# Nanobody design against an HPr family phosphocarrier protein

Target, an HPr family phosphocarrier protein from Christensenellaceae bacterium: MKETPISIKSLLPFNRQQALRIVSKADNFRAQCLIKSKDGVINAKSVLGLMSLRPGDHRLSCNGVDEEQAHETLLELLSVMLSEK

Starting nanobody, numbered sequentially along the chain: DVQLVESGGGSVQAGGSLRLSCAASGKGFVYTAMGWFRQAPGKEREGVAAGHVVVTSKYYADSVKGRFTVSLDNAENTVYLQMNSLKPEDTALYYCAAARRYSERLYLPSVWDYWGQGTQVTVSS

All structures and binding effects described here are computed rather than measured.

## 1. Y102F

Y102F, in the binder's CDR3, is predicted to be helpful. Phenylalanine lies against the same helical target residues as tyrosine, E72, L75 and E76, so the hydroxyl appears dispensable. A less polar ring may suit L75, although the contacts do not settle the cause. The edit is kept.

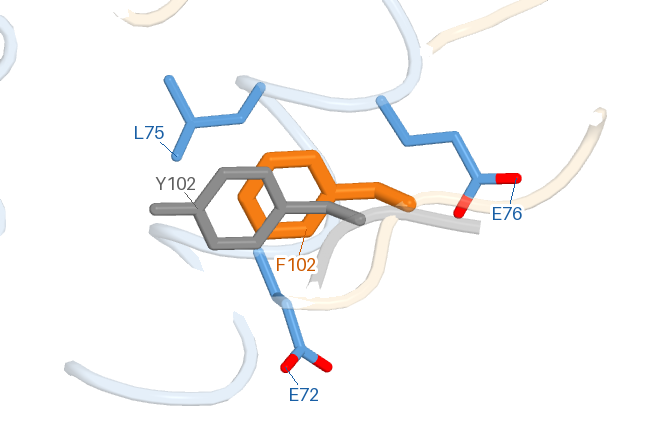
Y102F beside target E72, L75 and E76, with the old side chain in gray, the new one in orange and target residues in blue. Here and below, any dashes link polar atoms that lie close in one sampled model; the text counts only contacts that most of the models share.

## 2. T56S

T56S, in CDR2, is expected to reduce affinity. Serine keeps the backbone hydrogen bond to P5 in the target's strand but loses threonine's packing against I6 and S7, which probably depends on the methyl group. T56 stays.

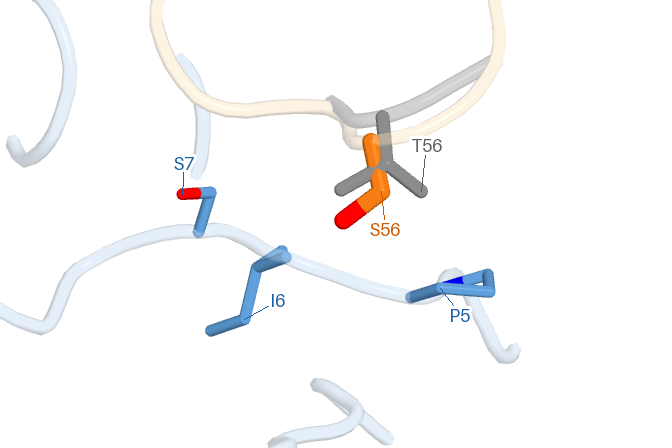
T56S with target P5, I6 and S7.

## 3. Y31A

With Y31A in CDR1, the nanobody is predicted to bind worse. The backbone hydrogen bond to target S83 survives, but the packing against that residue goes, suggesting that the ring adds useful surface. Y31 is retained.

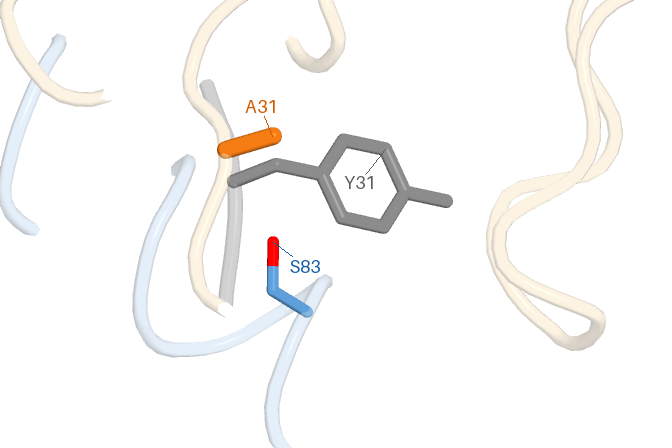
Y31A next to target S83.

## 4. V54K

V54K, in CDR2, is predicted to be very harmful. Valine sits among target I6, L78, S79 and L82 and forms a backbone hydrogen bond with S7, whereas the lysine variant cannot be placed reliably on the target. Burying a charge in this largely hydrophobic site is probably costly. The edit is dropped.

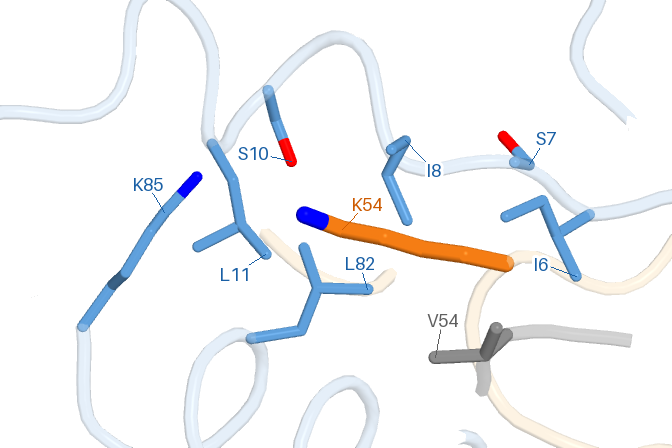
The V54K variant laid onto the earlier design's pose, near target I6, S7, I8 and L82.

## 5. V55S

V55S, also in CDR2, is expected to hurt greatly. Valine rests against target T4 and L75, while serine only grazes these residues, P5 and I6. A small polar group seems a poor substitute for nonpolar bulk between strand and helix, and V55 stays.

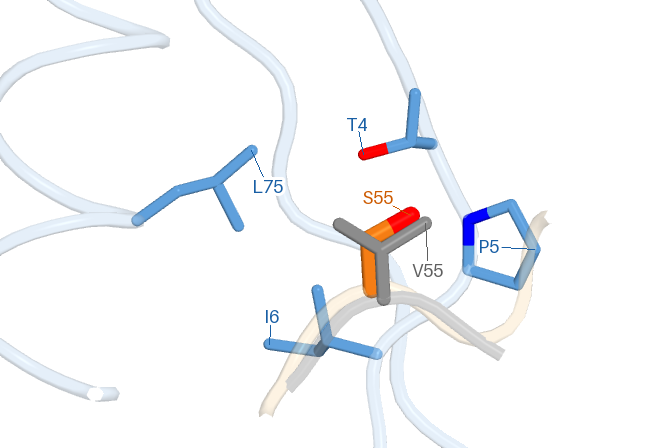
V55S with target T4, P5, I6 and L75.

## 6. T32S

The CDR1 edit T32S is expected to give a weaker binder. Contact with target S79 becomes marginal, and binder R101 loses its salt bridge to target E76. Threonine's methyl group may help hold this region together. The edit is discarded.

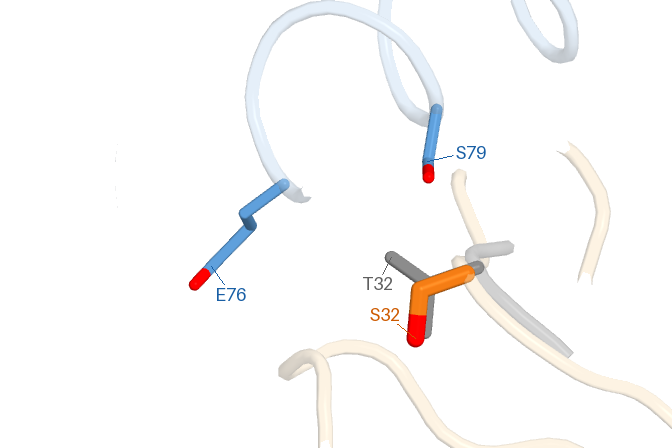
T32S near target E76 and S79.

## 7. W112Y

W112Y, in CDR3, is predicted to be harmless, with about the same binding as the best design so far. Neither aromatic residue makes lasting contact with the target, which fits that result. W112 stays.

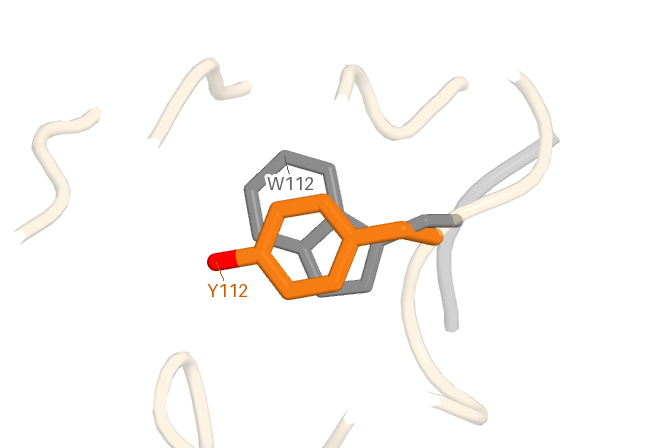
W112Y, with no target residue close enough to be drawn.

## 8. F102K

F102K is predicted to bind far worse. Lysine still touches target L75 but gives up the ring's packing on E72 and E76, and forms no salt bridge with either. Binder E104 also loses its salt bridge to target K2. Positive charge alone thus seems insufficient here, and F102 is retained.

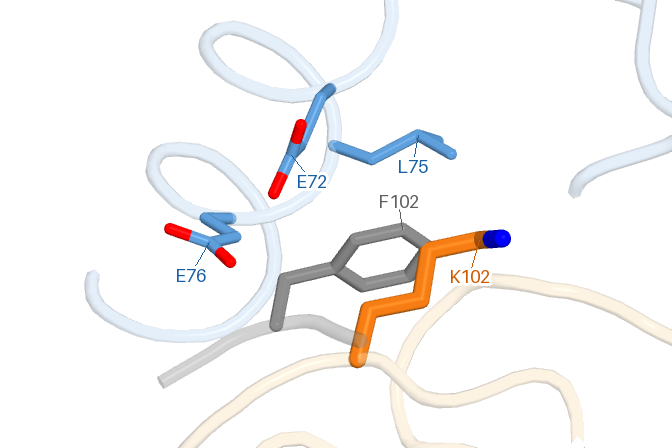
F102K beside target E72, L75 and E76.

## 9. T32L

T32L is expected to reduce affinity. Leucine contacts target L75 and E76 instead of S79. Binder Y31 leaves target S83 and hydrogen-bonds to S79, while binder V53 loses target L82. The larger side chain appears to displace its neighbours, so T32 stays.

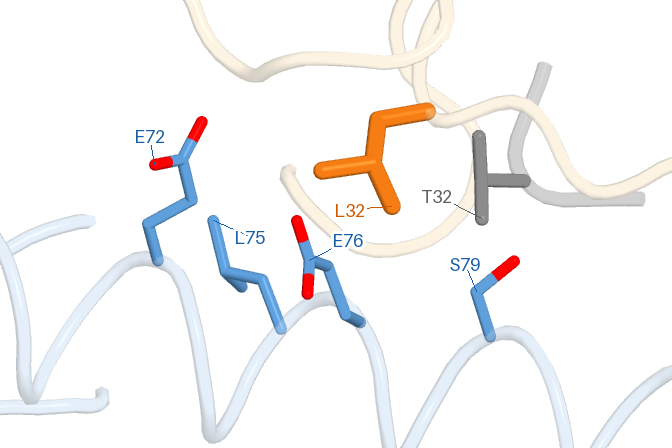
T32L with target E72, L75, E76 and S79.

## 10. V54L

V54L is expected to enhance affinity. Leucine preserves valine's contacts with target I6, L78, S79 and L82 and the backbone bond to S7, and also reaches I8 and L75. It probably fills the hydrophobic groove between strand and helix more completely. Although binder F102 loses contact with target E72, the edit joins Y102F in the best design so far.

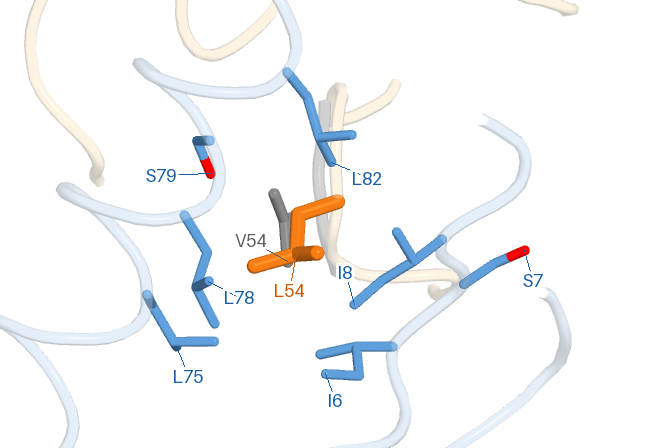
V54L among target I6, S7, I8, L75, L78, S79 and L82.

## 11. F29R, T56S, R101K and F102Y

Together, F29R, T56S, R101K and F102Y are predicted to be very harmful. In CDR1, R29 only brushes target S83, E84 and K85. S56 again loses the packing on target I6 and S7. In CDR3, K101 lacks arginine's salt bridge and packing with target E76, and Y102 lacks the backbone hydrogen bond that F102 makes to it. Steps 1 and 2 suggest that Y102 and S56 contribute to the loss, but the shares are unresolved. No edit is kept.

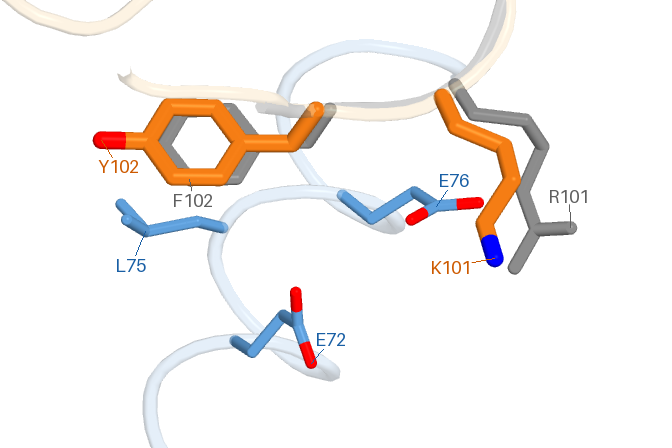
F102Y and R101K near target E72, L75 and E76.

## 12. V30S

V30S, in CDR1, is expected to leave affinity essentially unchanged. Serine keeps valine's contact with target E84 and adds V80, while binder N74 loses a backbone hydrogen bond to target K85. The position seems to tolerate a small polar residue, but the edit is not adopted.

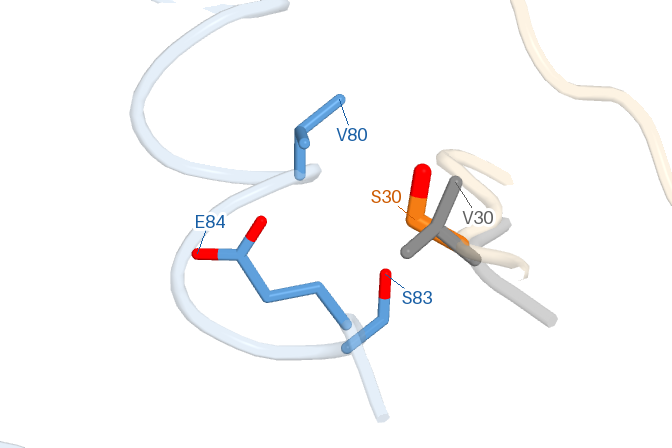
V30S with target V80, S83 and E84.

## 13. F29Y

F29Y is predicted to bind worse. Both rings make only glancing contact with target S83, so the contacts do not explain the loss. F29 stays.

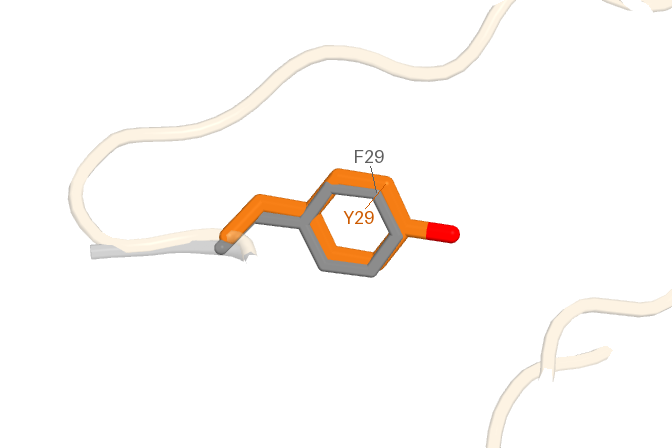
F29Y, with no target residue near enough to be drawn.

## 14. Y31T

Y31T is expected to give a much weaker binder. Like alanine, threonine keeps the backbone hydrogen bond to target S83 without packing against it. Binder F102 also loses its backbone bond to target E76. Both replacements point to a role for tyrosine's large ring, which is retained.

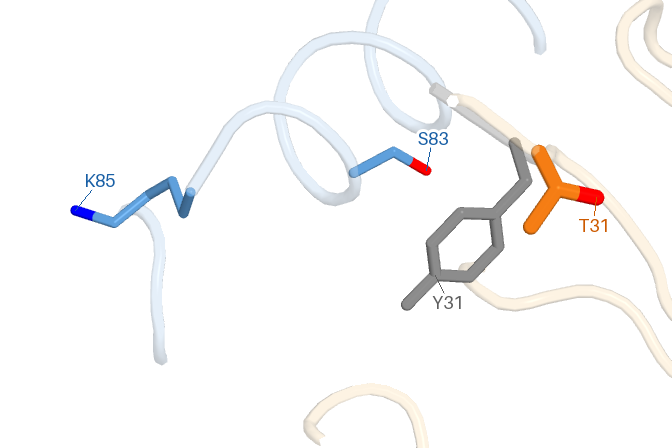
Y31T near target S83 and K85.

## 15. T56G

T56G is expected to reduce affinity sharply. Glycine loses both the packing on target I6 and S7 and the backbone bond to P5, and binder L54 no longer reaches target I8. Added flexibility may loosen the pairing of CDR2 with the target's strand. The edit is dropped.

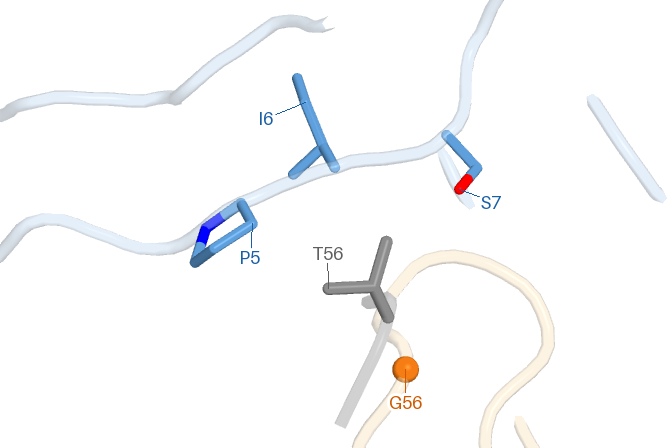
T56G with target P5, I6 and S7.

## 16. Y31A, F102Y, Y107D and W112Y

The combination of Y31A, F102Y, Y107D and W112Y is predicted to bind much worse. A31 again loses the packing on target S83, while Y102 retains phenylalanine's contacts with target L75 and E76. CDR3 positions 107 and 112 have no persistent target contact before or after. Steps 1 and 3 make Y102 and A31 plausible contributors, and Y107D is never tested alone. The set is discarded.

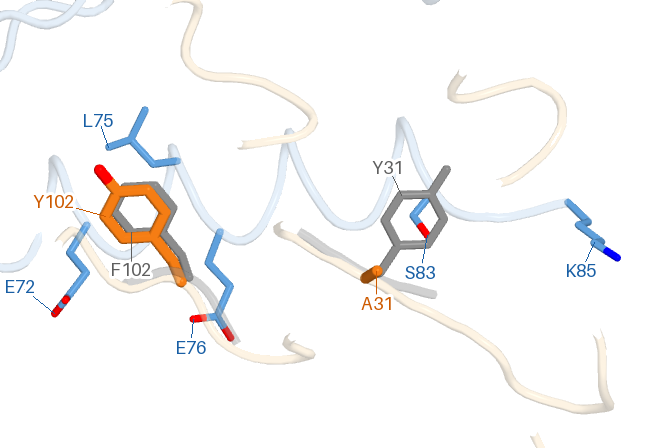
F102Y and Y31A with target E72, L75, E76, S83 and K85.

## 17. G28R, F29Y, V30S and F102R

G28R, F29Y, V30S and F102R together are predicted to be helpful. R102 keeps the contacts with target L75 and E76 and adds packing and a salt bridge to E72. Its flat, charged guanidinium group may combine stacking and charge pairing in a way that lysine cannot. In CDR1, Y29 now packs against the target's terminal K85 and forms a backbone hydrogen bond with it, R28 grazes K85, and S30 retains E84. The salt bridge from binder E104 to target K2 is lost.

No single edit can take the credit. Alone, F29Y is predicted to hurt and V30S to be neutral, so context may matter. All four edits are carried forward.

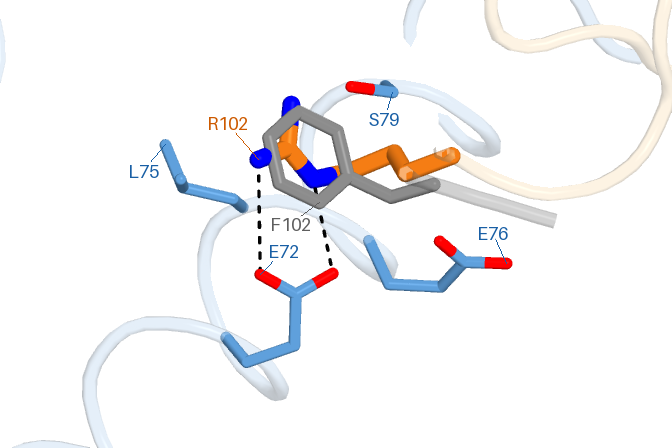
F102R beside target E72, L75, E76 and S79.

## 18. G26L, Y31G, L54F and R102L

G26L, Y31G, L54F and R102L are jointly expected to hurt severely. No dependable binding pose emerges, so new contacts cannot be assigned. Y31G removes the ring at target S83, R102L removes the charge that pairs with target E72, and phenylalanine may crowd the groove that L54 fills. The effect of replacing G26, which only skims target K85 from CDR1, is unclear. None of these edits is kept.

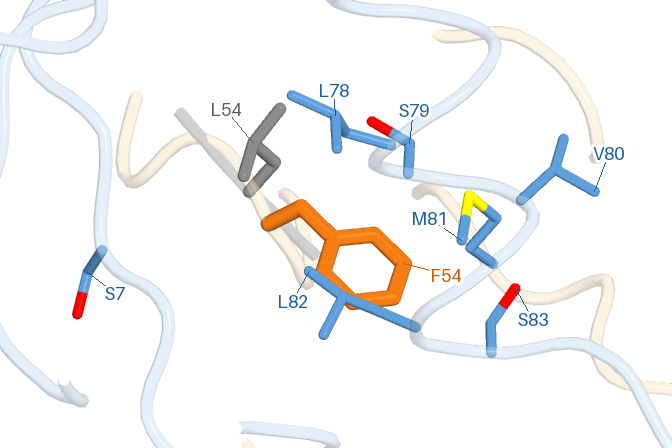
L54F in the variant laid onto the earlier design's pose, near target S7, L78, S79 and L82.

## What the predictions favor

The best design overall comes from step 17: DVQLVESGGGSVQAGGSLRLSCAASGKRYSYTAMGWFRQAPGKEREGVAAGHVLVTSKYYADSVKGRFTVSLDNAENTVYLQMNSLKPEDTALYYCAAARRRSERLYLPSVWDYWGQGTQVTVSS

It differs from the start by G28R, F29Y, V30S, V54L and Y102R. It is predicted to bind far better, and its interface is modelled with confidence.

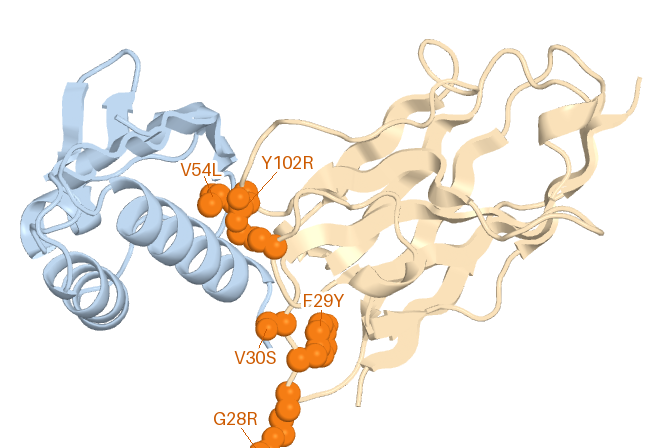
The final complex, with the target in pale blue, the binder in pale orange and side chains that differ from the start as orange spheres.

The predictions favor a CDR2 that fills the target's hydrophobic groove and pairs with its strand. Leucine at binder position 54 reaches target I6, I8, L75, L78 and L82, flanked by binder V53 and V55. Threonine at binder position 56 combines packing with a backbone bond to target P5. Lysine at 54, serine at 55, and serine or glycine at 56 are best avoided.

Along the target's helix, CDR1 does best with tyrosine at 31 against S83 and threonine at 32 against S79. Smaller residues at either position, or leucine at 32, are predicted to weaken binding. The target's tail is met by binder Y29, S30 and framework N77, although Y29 is favored only alongside other edits.

At target E72 and E76, the best design uses CDR3 arginines at 102 and 101, respectively, with support for R102 coming only from a combined step. Among single edits at 102, phenylalanine is favored over tyrosine and strongly over lysine. The target appears to reward charge here only when the side chain also packs well against the helix.